The target is a plasmid stabilization system protein from Gammaproteobacteria.

Target sequence: MISLSIHPEASIEIKTAYHWYQRQVTGLGDDFLLELRTAHQAITIAPEACPKFSQNCRRFLLSKFPFSVIYENNENTVFIIAIMHNSRKPKYWSERH

Starting binder sequence: MSEYEEIAEIIDEKVADLLVEIIEMAEEGGTRGEAKQAVGDTMREITREIDSIDDYSDWYAELWDRRDNAQIEFYRIIERLFQ

A model of the two together, with the target as the first chain:
Amino acid sequence: MISLSIHPEASIEIKTAYHWYQRQVTGLGDDFLLELRTAHQAITIAPEACPKFSQNCRRFLLSKFPFSVIYENNENTVFIIAIMHNSRKPKYWSERH
Amino acid sequence: MSEYEEIAEIIDEKVADLLVEIIEMAEEGGTRGEAKQAVGDTMREITREIDSIDDYSDWYAELWDRRDNAQIEFYRIIERLFQ
């Protein structure tokens, strides 16, 4: 059984993105959250399927929004480190643990 | 032509094709859900093109912003044209 947890800063990134999209068009943020939930589910099903992004992290690239889920996989645990907008330079999350 | 220019051109072509598709869909009585699916499919194609780039430069970030802005604009168009 694989457990999933999320870094507080990644939770903030989700909320920030959701509110920004909803301010642009009502419903757009809801669609973002739906794809994100699907991505989290896929990660827990096959945590080693996504390519490594750095030595300790993997990246799940969203298809319909320009974001990536950055996560670590340890045996029975998936830890979501960041919800990264793809325009950002990688590793800004390097001090998250 | 540079890799940036090639991908930007592909994005612009896909956006133009999508606009025509959305307008035709609205004229033919299509649904908001169908229009959003077409936007999503195009965004997936664009994501594949940008993600193929092996370099994190300022113009790489601009391509992701171009994609994000296009999605927002299409959602606004759908709000105006569909029930």

Every structure and outcome here comes from a computer prediction, and none has been tested in the lab.

## Mutant 1: position 82

The first mutation is F to I at position 82, in the binder's tail, where F82 makes no lasting contact with the target.

The mutant ranks better and becomes the parent, the design on which further mutations are made. I82 has no lasting contact either, so the interface does not explain the gain.

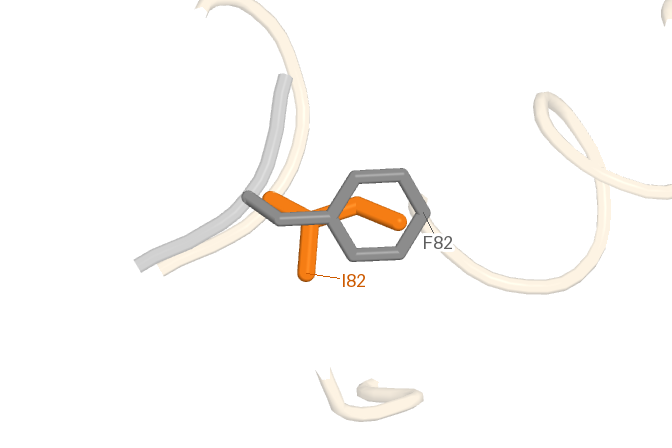
F to I at position 82, with no target residue near enough to draw; close-ups show old side chains in gray, new ones in orange and target residues in blue. In every panel, a dashed line is a polar contact in that particular model; the text follows the consensus of the predictions, so the two can differ.

## Mutant 2: positions 51 and 68

This mutant combines D to N at position 51 with D to I at position 68. D51, in the binder's second helix, forms a salt bridge with target R59 and rests against L61. D68, in the third helix, hydrogen bonds to target Y21 and H85 and touches Y21 and P66.

The pair comes out far behind in the prediction and is dropped. No reliable binding arrangement emerges. Asparagine lacks the charge for a salt bridge and isoleucine's side chain cannot hydrogen bond, so either mutation could be responsible.

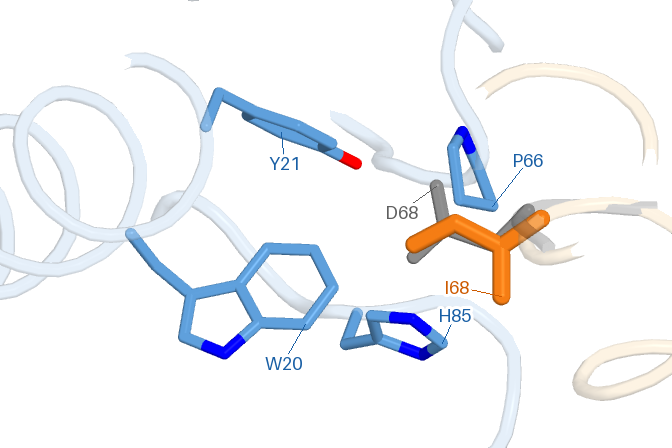
D to I at position 68, with target W20, Y21, P66 and H85.

## Mutant 3: positions 61 and 65

Both mutations lie in the third helix: A to M at position 61 and D to L at position 65. A61 sits against target S87, while D65 only grazes H85 and S87.

Predicted binding is weaker, and the parent stays. The binder shifts to another pose, in which neither new residue keeps hold of the target. Bulky hydrophobic groups may be a poor match for the polar surface around S87.

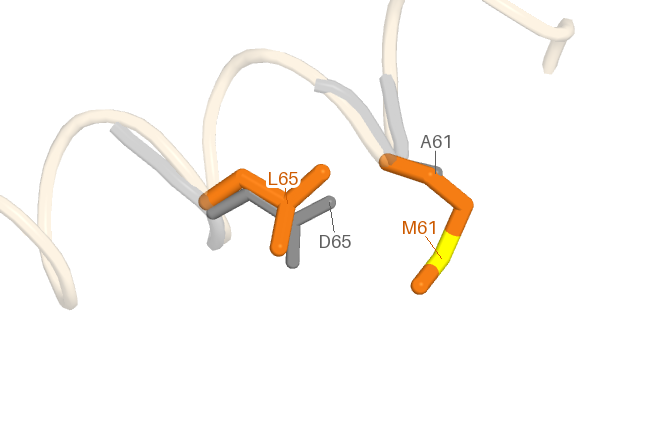
A to M at position 61 and D to L at position 65, with the parent overlaid on the mutant's pose and no target residue in range.

## Mutant 4: positions 37 and 68

Here the mutations are Q to R at position 37 and D to E at position 68. Q37, in the second helix, just brushes target K64, and D68 bonds to Y21 and H85.

The result is a predicted loss, so neither is kept. R37 finds no stable partner. E68 preserves the hydrogen bonds and adds packing against W20 and H85, while binder R67 loses touch with target P66. A positive charge near K64 might be the cost, but this pair alone cannot show that.

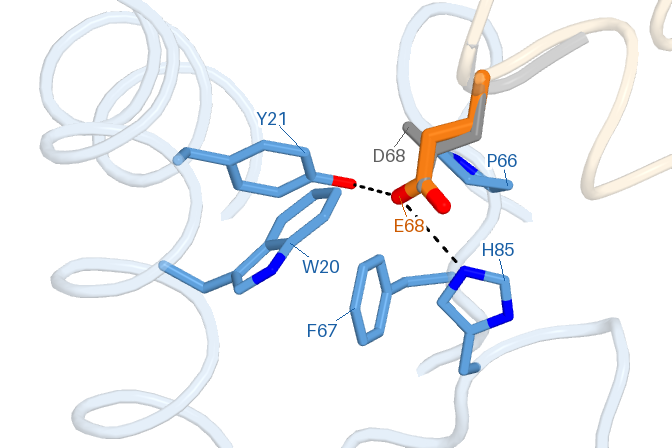
D to E at position 68, with target W20, Y21, P66, F67 and H85.

## Mutant 5: positions 67 and 75

The third helix receives R to L at position 67 and Y to F at position 75. R67 hydrogen bonds to the backbone of target S63 and lies against F65 and P66. Y75 covers target V25 and L28, and both touches and hydrogen bonds to D31.

This mutant ranks far worse and is set aside. The model cannot place it on the target with confidence. Each mutation removes a hydrogen-bonding group, which suggests that hydrophobic contact alone is not enough at one or both sites.

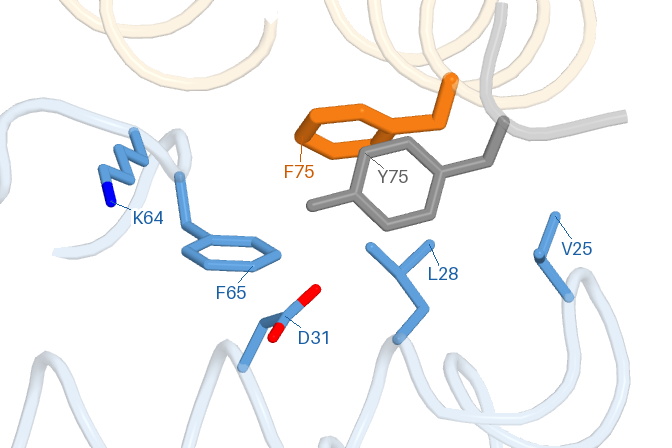
Y to F at position 75, with target V25, L28, D31, K64 and F65.

## Mutant 6: positions 65 and 68

D to K at position 65 is paired with D to E at position 68. The parent's D65 lies at the fringe of target H85 and S87, and D68 bonds to Y21 and H85.

A large predicted gain makes this the new parent. K65 now packs against S87. E68, one carbon longer than aspartate, keeps both hydrogen bonds and fits against W20, Y21, P66 and H85, though binder R67 again lets go of P66. Since E68 makes the same contacts in mutant 4, which ranks worse, its accompanying mutation evidently matters. The longer side chains may work well together, but neither is tested alone.

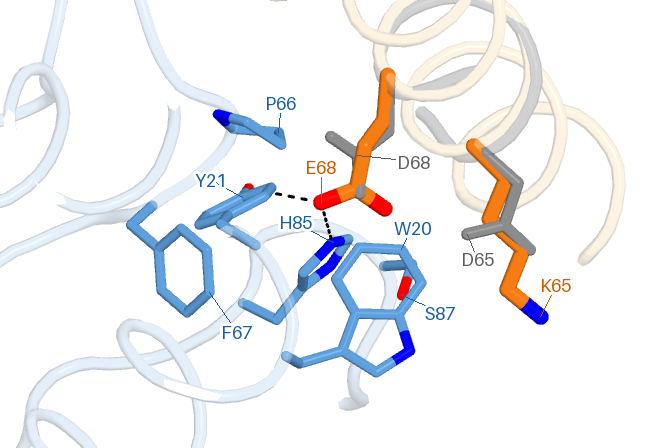
D to E at position 68 and D to K at position 65, with target W20, Y21, P66, F67, H85 and S87.

## Mutant 7: positions 68 and 72

Next come E to A at position 68 and I to V at position 72. E68 bonds to target Y21 and H85, and I72, a helical turn away, leans on W20 and Q24.

Predicted binding is much weaker, and both are discarded. V72 retains isoleucine's partners and binder R67 regains P66, but A68 reaches only P66. The loss of glutamate's hydrogen bonds and aromatic neighbors is the likelier cause.

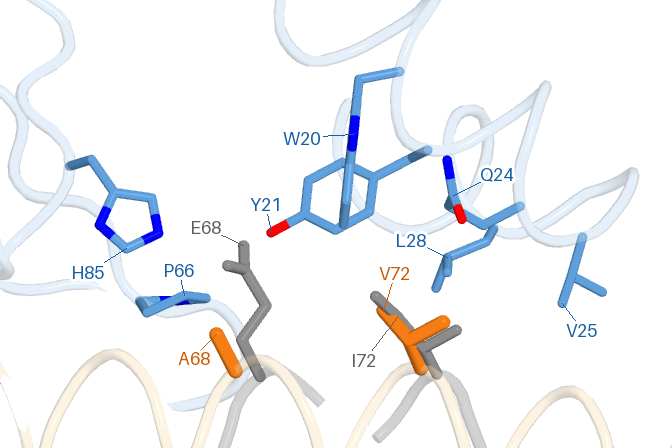
E to A at position 68 and I to V at position 72, with target W20, Y21, Q24, P66 and H85 among the residues shown.

## Mutant 8: positions 56 and 75

This one has Y to V at position 56 and Y to F at position 75. Y56, in the loop between the second and third helices, rests on target P90. Y75 lies over V25 and L28 and bonds to D31.

The mutant falls far behind in the prediction, leaving the parent in place. The pose changes, and neither V56 nor F75 stays in contact. These tyrosines may anchor opposite ends of the interface: valine has less reach, and phenylalanine has no hydroxyl to offer D31.

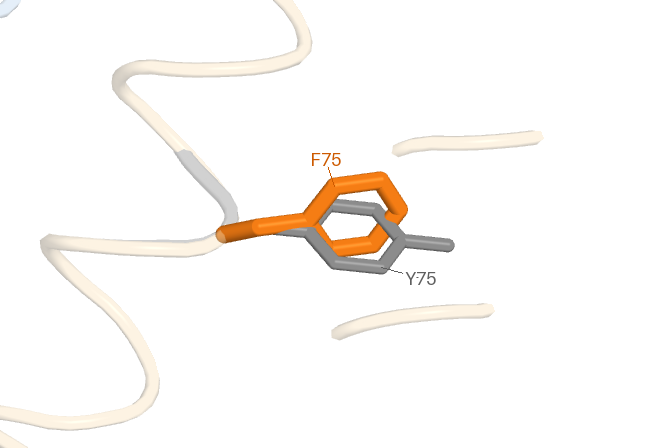
Y to F at position 75, with the parent overlaid on the mutant's pose and no target residue in range.

## Mutant 9: positions 71 and 72

Two neighbors change: Q to H at position 71 and I to Y at position 72. Q71 touches target L28 and F65 and bonds to the K64 backbone, while I72 meets W20 and Q24.

The combination is predicted to be very harmful and is not kept. Both new residues retain the old contacts. Elsewhere, however, binder K36 loses its salt bridge to target D31, and binder R67 loses its bond to the S63 backbone. The rings may be bulky enough to nudge the surfaces out of alignment.

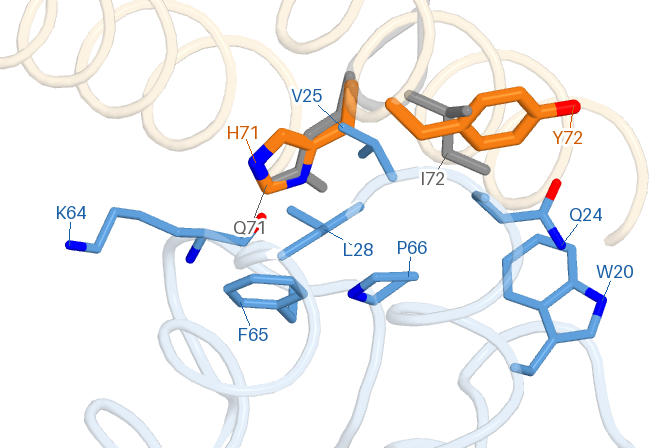
Q to H at position 71 and I to Y at position 72, with target W20, Q24, L28, K64 and F65 among the residues shown.

## Mutant 10: positions 44 and 65

The mutations are R to Q at position 44 and K to R at position 65. R44, in the second helix, touches target S63, shares a backbone-to-backbone hydrogen bond with it, and sits near the similarly charged K64. K65 rests on S87.

The ranking is essentially unchanged, and the parent is retained. Q44 keeps the S63 contacts, as suits a bond that needs no side chain, and R65 still meets S87. Removing the like charge near K64 brings no evident benefit in this pair.

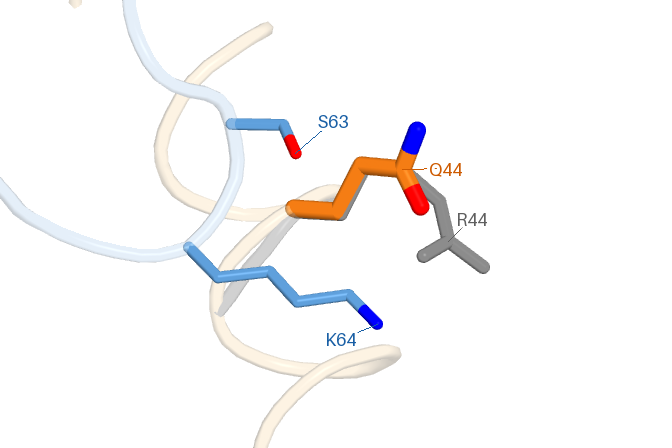
R to Q at position 44, with target S63 and K64.

## Mutant 11: position 51

The lone mutation is D to E at position 51, where the aspartate pairs with target R59 and touches L61.

It ranks worse, so D51 stays. E51 makes the same salt bridge and packing, leaving no obvious explanation in the contacts. Perhaps the shorter, less flexible acid already spans the gap comfortably.

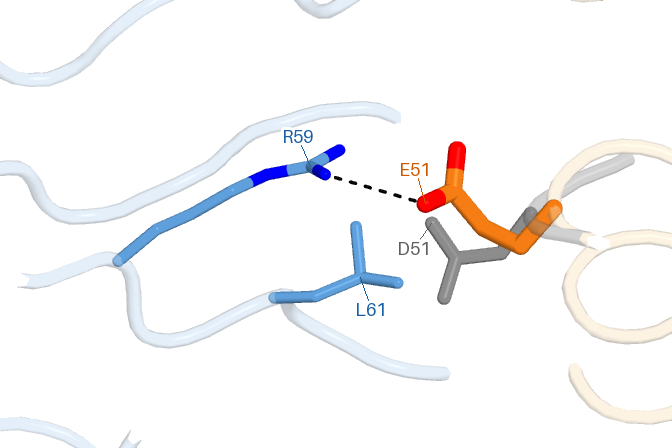
D to E at position 51, with target R59 and L61.

## Mutant 12: positions 68 and 72

This mutant carries E to N at position 68 and I to K at position 72. Both original residues touch target W20, with E68 also bonding to Y21 and H85 and I72 meeting Q24.

It comes out behind in the prediction and is dropped. The binder adopts a different pose, with neither new residue engaged. Asparagine gives up glutamate's length and charge, and lysine puts a charge beside an aromatic ring where a compact hydrophobic group sat. Either could unsettle this patch.

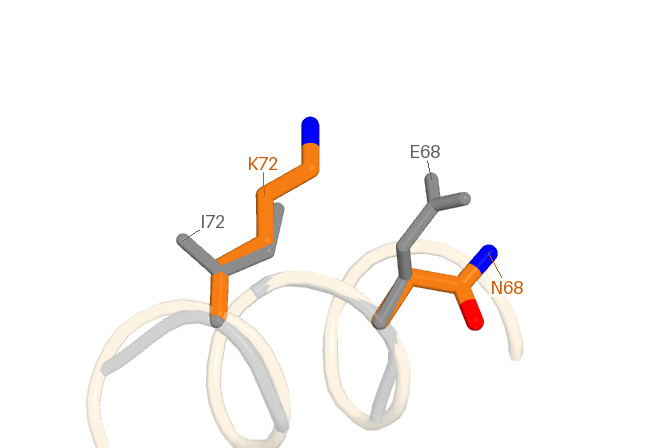
E to N at position 68 and I to K at position 72, with the parent overlaid on the mutant's pose and no target residue in range.

## Mutant 13: positions 56 and 67

Y to W at position 56 comes with R to K at position 67. Y56 touches only target P90, while R67 bonds to the S63 backbone and lies against F65.

Predicted binding is stronger, and both mutations pass into the new parent. W56 spreads across target R88, K89 and P90 and hydrogen bonds to the backbone of S87 and R88. K67 bonds to the K64 backbone, while binder Q71 loses its own bond there. Tryptophan's broad ring and NH donor plausibly drive the gain, although K67 may contribute.

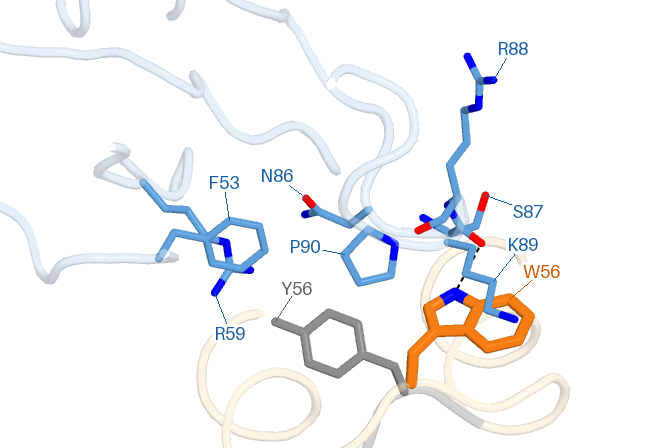
Y to W at position 56, with target S87, R88, K89 and P90 among the residues shown.

## Mutant 14: position 79

Near the end of the third helix, the mutation is E to D at position 79. In the parent, E79 only skims target V25.

The swap is predicted to be harmless but no help, and E79 remains. D79 makes the same glancing contact, so the acid's length seems unimportant at this edge.

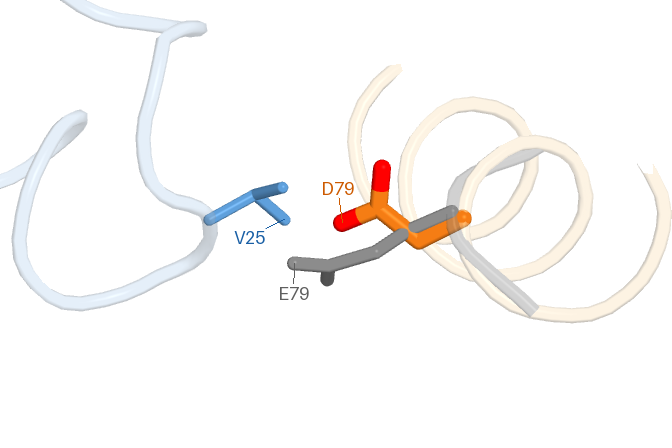
E to D at position 79, with target V25.

## Mutant 15: positions 44 and 56

R to Q at position 44 now accompanies W to I at position 56. R44 contacts target S63, and W56 engages the loop from S87 to P90.

The outcome is a large predicted loss, and the parent stands. Q44 keeps its S63 contacts, but I56 no longer holds the loop. Because Q44 appears tolerated in mutant 10, losing tryptophan is the probable cause.

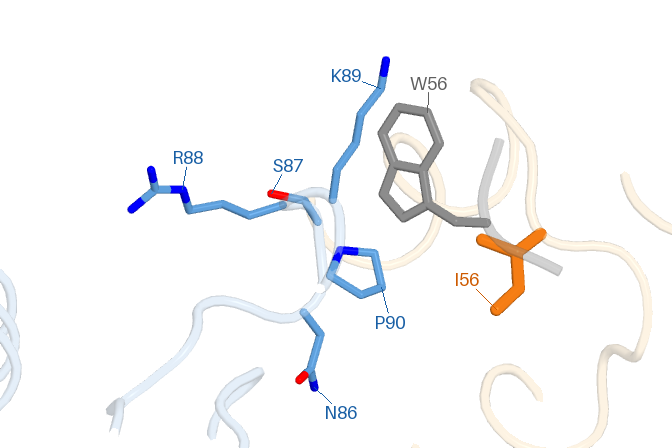
W to I at position 56, with target N86, S87, R88, K89 and P90.

## Mutant 16: positions 56 and 65

The mutations are W to N at position 56 and K to L at position 65. W56 lies along the target's S87 to P90 loop, and K65 meets it at S87.

This mutant ranks far worse and is rejected. The pose changes, and both positions lose contact. Asparagine can hydrogen bond but offers little packing surface, and leucine at 65 also accompanies a changed pose in mutant 3. Both may contribute.

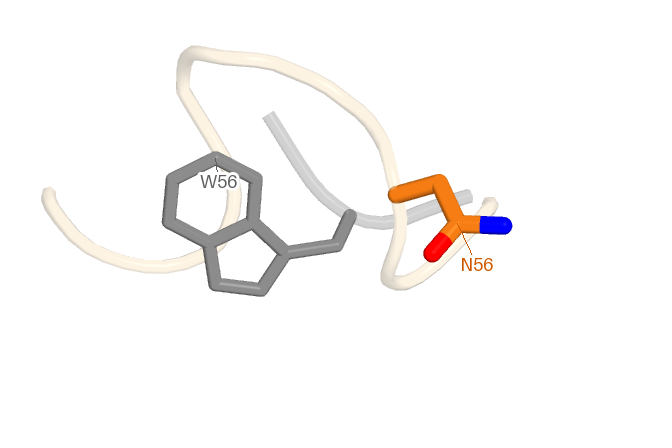
W to N at position 56, with the parent overlaid on the mutant's pose and no target residue in range.

## The best design and what the target wants

Mutant 13 is the best overall, ranking far better than the start, with a confidently predicted interface. It carries Y to W at position 56, D to K at position 65, R to K at position 67, D to E at position 68 and F to I at position 82.

Final binder sequence: MSEYEEIAEIIDEKVADLLVEIIEMAEEGGTRGEAKQAVGDTMREITREIDSIDDWSDWYAELWKRKENAQIEFYRIIERLIQ

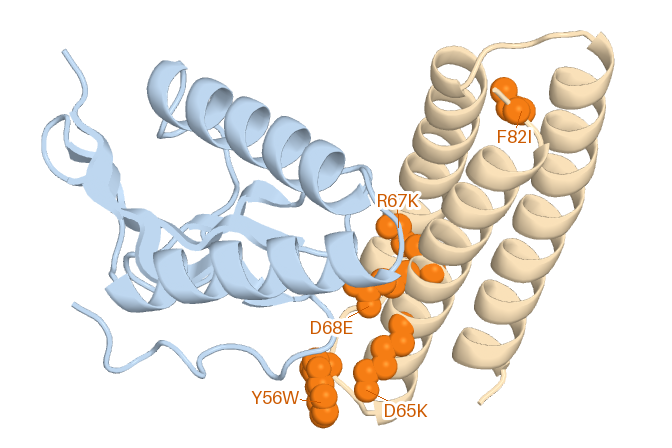
The whole final complex, with the target in pale blue, the binder in pale orange and side chains that differ from the start as orange spheres.

The predictions favor side chains that combine packing with hydrogen bonding. At binder position 56, that means a large aromatic against the target's S87 to P90 loop, with tryptophan the best tried. At 68 it means an acid bonding to target Y21 and H85, preferably glutamate paired with lysine or arginine at 65. At 75 it appears to mean tyrosine, whose hydroxyl can reach target D31, although phenylalanine is only tried alongside other mutations.

The modelled interface also favors aspartate at 51 facing target R59, a hydrogen-bond donor at 67 for the target backbone, and the moderately sized Q71 and I72. Binder K36, M43, T47, W64 and R76 make further contacts, but their importance is untested. Positions 44 and 79 seem more forgiving.

The predictions argue against small side chains at 56, uncharged ones at 68, larger hydrophobic groups at 61 and 65 beside target S87, and rings at both 71 and 72. Most of this evidence comes from paired mutations, so it points to preferences more firmly than to the effect of any single residue.